The target is an FeS cluster biogenesis domain-containing protein from Myxococcia.

Target sequence: MDTITVTPGAIDSIKDLRSEYGGDGWGLRYGITGGGCSGYKYILEFEPEPASDDLVFDQGDGLKVFVKQEHMEKLKNSVIDWKDSLMESGFDIANPQAKRPCGCGESVDF

Starting nanobody, numbered sequentially along the chain: QVQLVESGGGLVQPGGSLRLSCAASGFTAAIPVVAWFRQAPGKEREGVSWLSLKTGATTYVDSVKDRFTISRHNANNTVYLQMNMLKPEDTAIYYCAARKPTLEPGYTSKFDYWGQGTQVTVSS

Folding the sequences together gives this model.
């Protein structure tokens, strides 16, 4: 069973970001784009509604995640977390298909 | 646009107290952390105190623990640093800083928004 999971702590942070970069009730795009010489990069963006080629993963608490069907082989079973410490903060994506953990601004290899 | 303006610095005798203010505009719910940094002459800038705007959690560098208190006043977007039992080694320019909210994957310790600084001098 292929899933996309957002941790409870990340949901709160994403909702705060949605107030800044999106709109009430918008979903979170979790995707990849082809990076130039370095391969792929993760995409996190707010969108008002899913596209026809999206799978929709309801996280509860008013947050849905949209993933293009064609991206699922690379993104399936990902866990989207938020590191919320005083010394470091930001998104921490654990993706079983990635060859190495997500780094800040770094490309991802499969 | 996040803007930060520090005030409250000055000259104080050892053992004295000062309260620094960081007046912020443009803060949003997404700003996760505000901090105070300081830079003494000839030294690297160092972190002093951190405050999570999301949780209210605080921490301090060991040299100021139990003497300094970081706090916020939500109604006017002001963050304070109460400095008690000041020592000559606390002499520095003090900066208020805030971490930029971002959707970019990954995490960072970087602070993107900085004030101009306010001078604190502890001298007999």

All structures and binding outcomes described here were predicted by computation, and none was measured in an assay.

With A30V+W50N+S109N, computed binding went down relative to the starting design, the initial incumbent. The binder's Trp50, in CDR2, had rested against target Leu86 and Met87, while its Ala30 and Ser109 only grazed the target. The mutant could not be placed reliably. Exchanging a large aromatic ring for a small amide beside hydrophobic residues is a plausible cause, but no replacement was isolated.

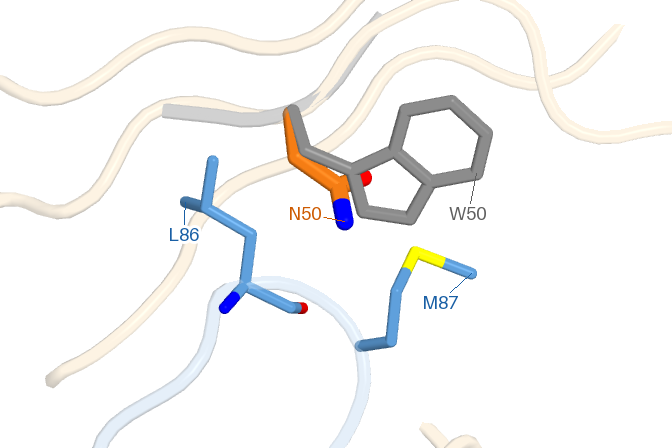
W50N beside target Leu86 and Met87, with the mutant overlaid on the earlier pose, the old side chain gray, the new one orange and target residues blue. Dashes in these pictures mark polar contacts in a single prediction; the text counts only contacts that most of the models share.

A30G left computed binding about the same, and the incumbent stayed. Ala30 in CDR1 had brushed Asp16 and Leu17 on a target helix, and glycine brushed only Asp16. Binder Pro32 and Lys54 gained contact with target Trp82, and binder Leu103 with target Leu28, to no net benefit.

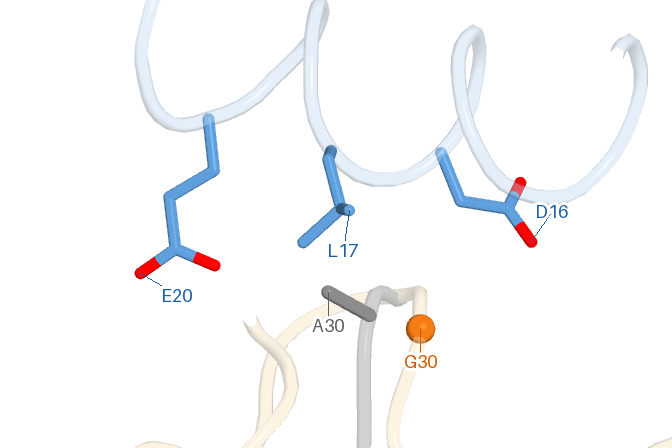
A30G with target Asp16, Leu17 and Glu20.

Computed binding went down with P32V, which yielded no dependable model of the complex. Pro32 in CDR1 had only skimmed target Ser89, so its contacts do not explain the loss. A branched valine may have suited the loop's shape poorly.

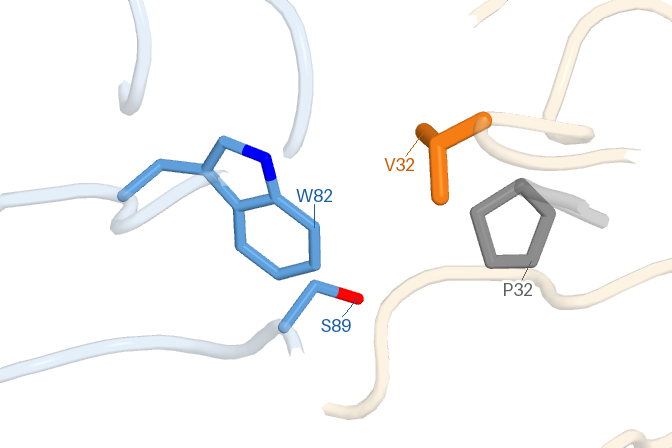
P32V with target Trp82 and Ser89.

T108G made no appreciable difference to computed binding and was not kept. This CDR3 position formed a backbone-to-backbone hydrogen bond with target Ser89, which glycine preserved, since such a bond needs no side chain. Binder Thr28 lost its hydrogen bond to target Glu20 without evident cost.

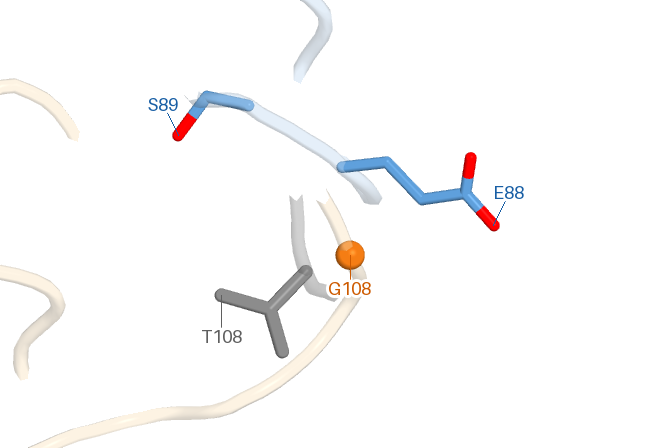
T108G with target Glu88 and Ser89.

For S52T, computed binding went down and the mutant's position on the target became uncertain. Ser52 in CDR2 had lain at the very edge of target Leu86. Threonine's extra methyl group may have crowded the site, though so faint a contact offers little evidence.

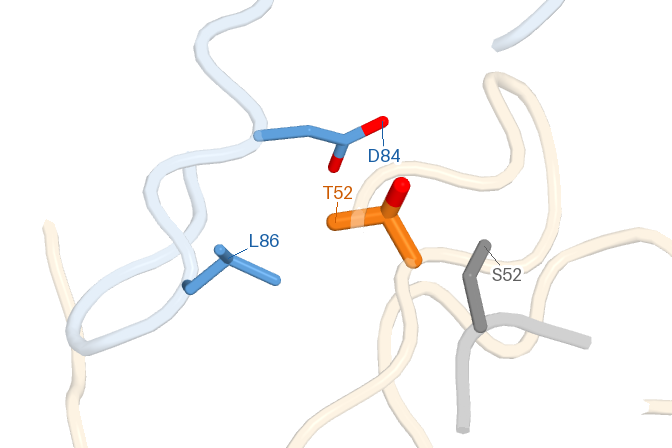
S52T with target Asp84 and Leu86.

A29P sent computed binding up, and this mutant became the incumbent. Ala29 in CDR1 had hardly reached target Asp16, whereas the proline ring settled against it. Proline also restricts the backbone, so it may have both improved the fit to the helix and steadied the loop.

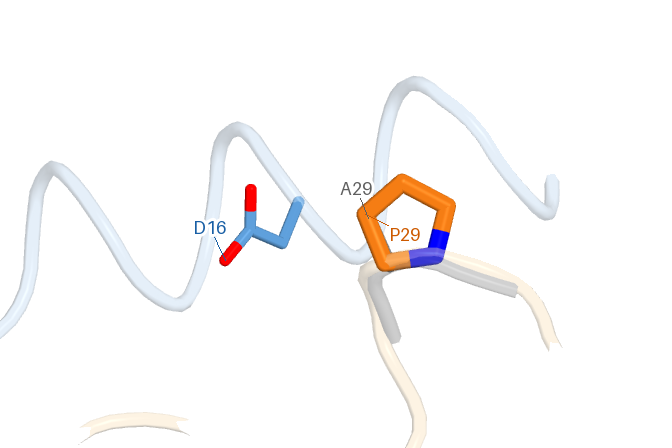
A29P with target Asp16.

With T59M, computed binding held level, so the incumbent remained. Thr59 in CDR2 had touched target Leu86, and the longer methionine reached Met87 as well. Extra hydrophobic contact with this target loop was not enough to give an advantage.

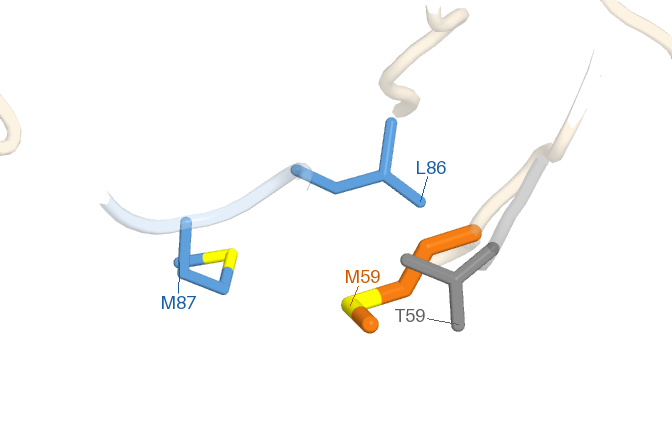
T59M with target Leu86 and Met87.

L51I+R99N+T108S drove computed binding sharply down, leaving no reliable pose. Arg99 in CDR3 had hydrogen-bonded to the backbone of target Leu86 and Met87 and to Ser89, while lying against Glu88. Binder Leu51 had been marginal, and position 108 had already tolerated glycine. Suspicion therefore fell on asparagine, probably too short to replace arginine, although it was not tested alone.

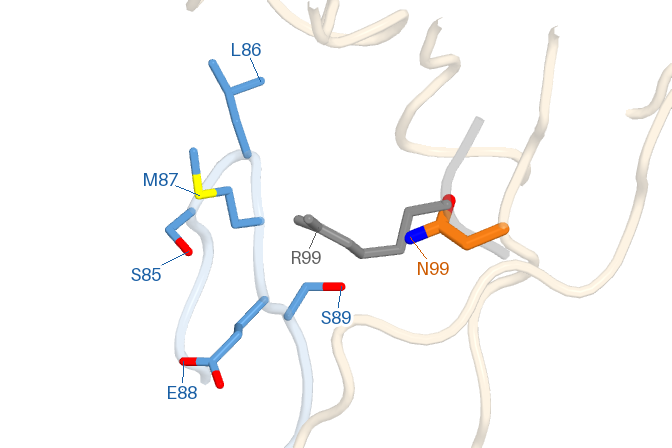
R99N with target Ser85, Leu86, Met87, Glu88 and Ser89.

Computed binding went up with P101K, which was carried forward alongside A29P. Pro101 in CDR3 had offered a backbone hydrogen bond to target Tyr21. Lysine instead formed a salt bridge with target Asp16 and a hydrogen bond to Ser13, and lay along Ser13, Leu17 and Trp82. Its hydrocarbon stem and charged tip appear well matched to a hydrophobic patch with an acidic rim. Binder Lys100 took over hydrogen bonding to target Tyr21.

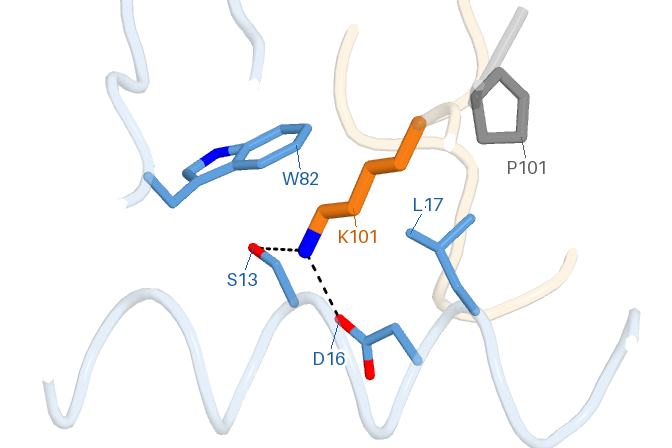
P101K with target Ser13, Asp16, Leu17 and Trp82.

Y107P brought computed binding up and joined the incumbent. Tyr107 in CDR3 had spread over target Lys83, Glu88, Ser89, Gly90 and Asp92, hydrogen-bonding to the last. Proline kept only the nonbonded contacts with Lys83, Glu88 and Asp92, so contacts alone do not explain the gain. It may have stiffened the backbone between binder Gly106 and Thr108, both of which paired with a target strand.

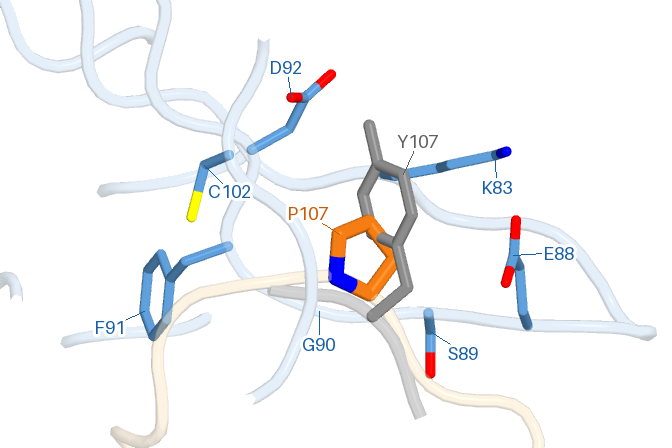
Y107P with target Lys83, Glu88, Ser89, Gly90, Phe91 and Asp92.

T102S did not noticeably move computed binding and was set aside. Threonine and serine at this CDR3 position both made only glancing contact with target Leu17, Trp82 and Phe91. Nearby changes may have offset each other: binder Lys100 gained a salt bridge with target Glu20, while binder Leu103 lost touch with target Leu17.

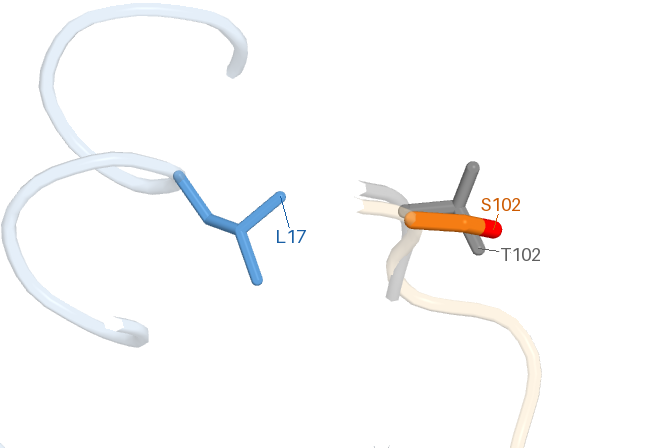
T102S with target Leu17.

Under L51I+R99Y+G106D, computed binding went down steeply. Binder position 51 remained peripheral, but Tyr99 merely leaned on target Ser89, forfeiting arginine's hydrogen bonds to the Leu86 and Met87 backbone. Asp106 lost the backbone pairing that glycine had made with target Phe91, and binder Leu103 left target Leu17 and Phe91. Either CDR3 replacement could have disturbed the loop's seating, and their effects could not be separated.

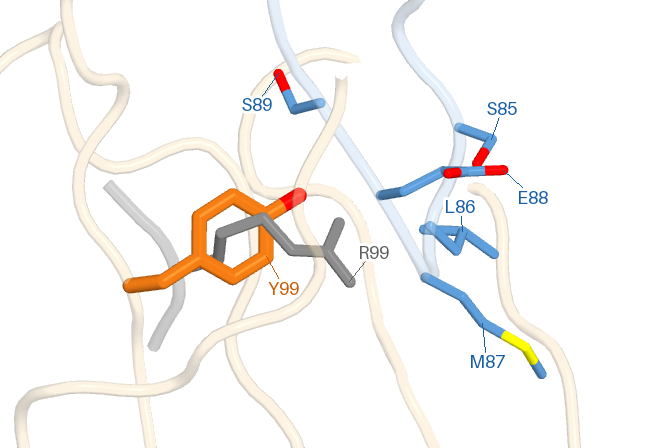
R99Y with target Ser85, Leu86, Met87, Glu88 and Ser89.

L103F alone took computed binding a long way down, and no trustworthy pose emerged. Leu103 in CDR3 had nestled among target Leu17, Leu44, Phe46 and Phe91. Phenylalanine is also hydrophobic, so the likely problem was shape, with a larger, flat ring unable to fit where leucine had.

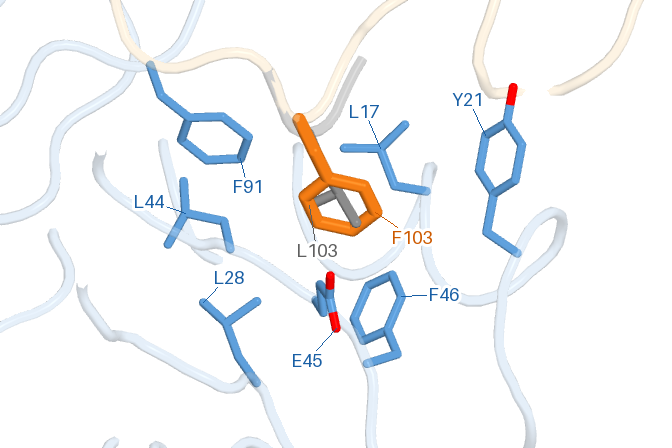
L103F with target Leu17, Tyr21, Leu28, Leu44, Glu45, Phe46 and Phe91.

Computed binding went down with P105I. Pro105 in CDR3 had rested on target Tyr42 and Leu44, and isoleucine added target Phe91, Ile93 and Cys102. However, binder Val33 lost contact with target Leu86, and binder Pro107 with target Lys83. Proline's hold on the loop's shape may have mattered more than the wider hydrophobic reach.

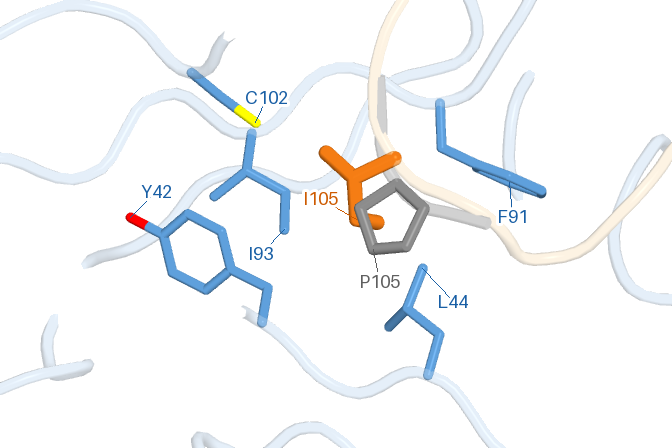
P105I with target Tyr42, Leu44, Phe91, Ile93 and Cys102.

With P32S+K100E+T102S, computed binding went up, and all three replacements entered the incumbent. Glu100 in CDR3 retained lysine's hydrogen bond to target Tyr21 and also lay against that residue. Binder position 32 had no stable target contact before or after, and position 102 stayed marginal. Because T102S alone had been neutral, the gain probably involved K100E, P32S or the combination, but no single replacement could be credited.

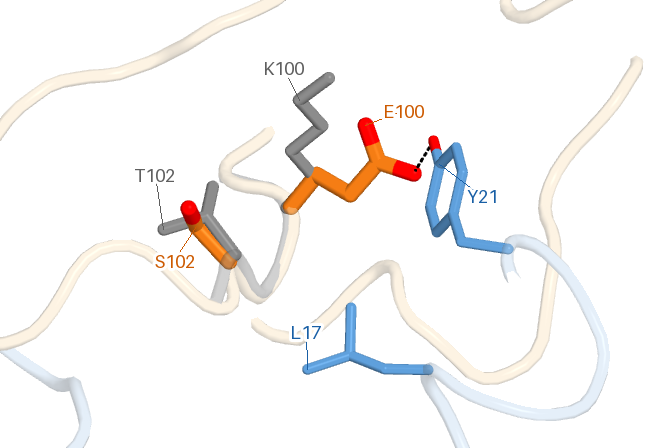
T102S and K100E with target Leu17 and Tyr21.

W50I+R99W+K101T pushed computed binding far down, and the complex could not be modelled with confidence. The mutant removed the binder's Trp50 ring from target Leu86 and Met87, the Arg99 side chain that bonded to their backbone, and the Lys101 charge that paired with target Asp16. Any of these losses could have contributed.

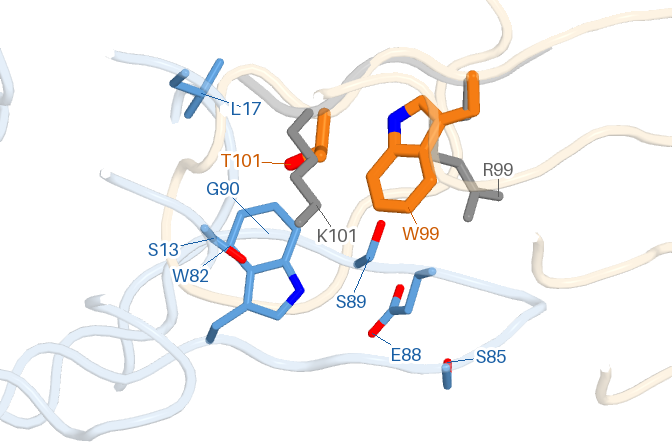
K101T and R99W, overlaid on the earlier pose, with target Ser13, Leu17, Trp82, Ser85, Glu88, Ser89 and Gly90.

For W50Y, computed binding went down. Tyrosine in CDR2 touched target Leu86 and Met87 just as tryptophan had, so the contact partners do not account for the difference. The broader indole ring probably covered these hydrophobic side chains better, a reading consistent with the earlier mutants carrying asparagine or isoleucine here.

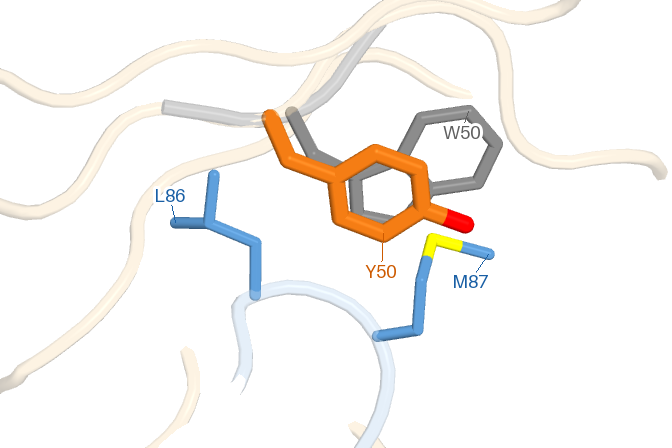
W50Y with target Leu86 and Met87.

V33F+T59F+T108S sent computed binding down by a wide margin. Binder Phe33 and Phe59 both kept contact with target Leu86, Phe33 also reached Ser85, and binder Ser108 preserved the backbone bond to target Ser89. Yet binder Trp50 and Arg99 lost their hold on target Met87, and binder Lys101 its hydrogen bond to target Ser13. The added rings may have crowded the Leu86 loop, though neither was tested alone.

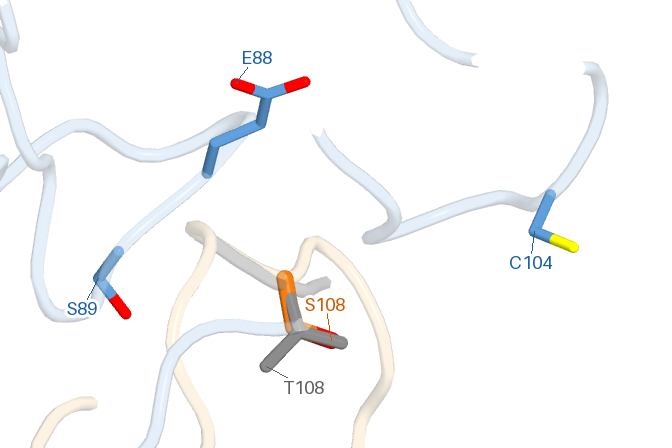
T108S with target Glu88, Ser89 and Cys104.

S109G moved computed binding down, leaving the incumbent in place. Both residues at this CDR3 position only skirted target Met87 and Glu88, while binder Leu103 lost contact with target Glu45. The local contacts explain little, but glycine may have loosened the loop.

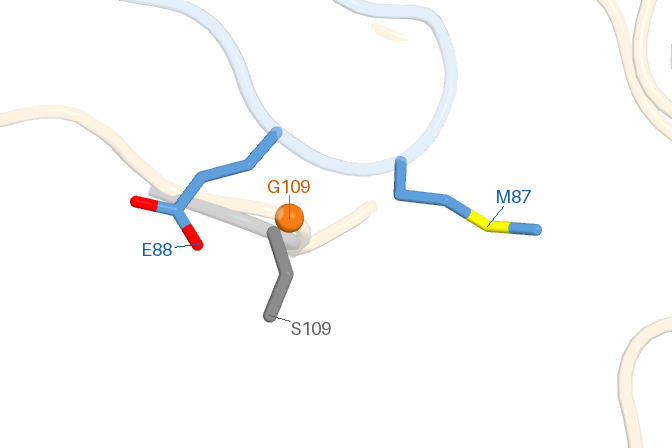
S109G with target Met87 and Glu88.

The best design overall carried A29P+P32S+K100E+P101K+T102S+Y107P. Its computed binding was far above that of the starting nanobody, and its interface was predicted with confidence.

Final sequence: QVQLVESGGGLVQPGGSLRLSCAASGFTPAISVVAWFRQAPGKEREGVSWLSLKTGATTYVDSVKDRFTISRHNANNTVYLQMNMLKPEDTAIYYCAAREKSLEPGPTSKFDYWGQGTQVTVSS

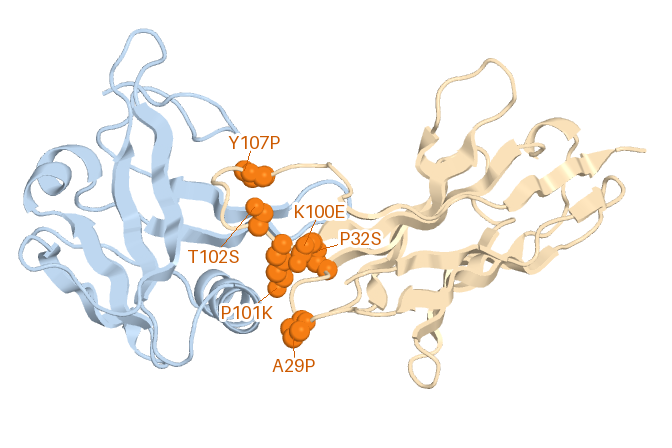
The final complex, with the target pale blue, the binder pale orange and side chains that differ from the start shown as orange spheres.

The predictions favor a binder whose CDR3 carries most of the interface. Leucine at binder position 103 suits the hydrophobic cluster of target Leu17, Leu44, Phe46 and Phe91, with Pro105 beside it on target Tyr42, Leu44 and Ile93. Binder Gly106 and Thr108 pair through their backbones with target Phe91 and Ser89, and proline is preferred to tyrosine between them.

Along the target helix, the models favor a long, positive side chain at binder position 101, where lysine reaches Ser13, Asp16, Leu17 and Trp82. Proline at binder position 29 fits against target Asp16, and glutamate at 100 can hydrogen-bond to target Tyr21. The target's Leu86 and Met87 loop appears to want a broad aromatic ring at binder position 50, arginine at 99 to bond with its backbone, and modestly sized neighbors at 33 and 59.

The predictions argue against phenylalanine at binder position 103, isoleucine at 105, tyrosine at 50, valine at 32, threonine at 52 and glycine at 109. Every mutant lacking Arg99 also fared much worse, though always with other replacements present. Added contact was no guarantee of better computed binding, and the favored side chains seem to be those that fit the surface while preserving the shape of the binder's loops.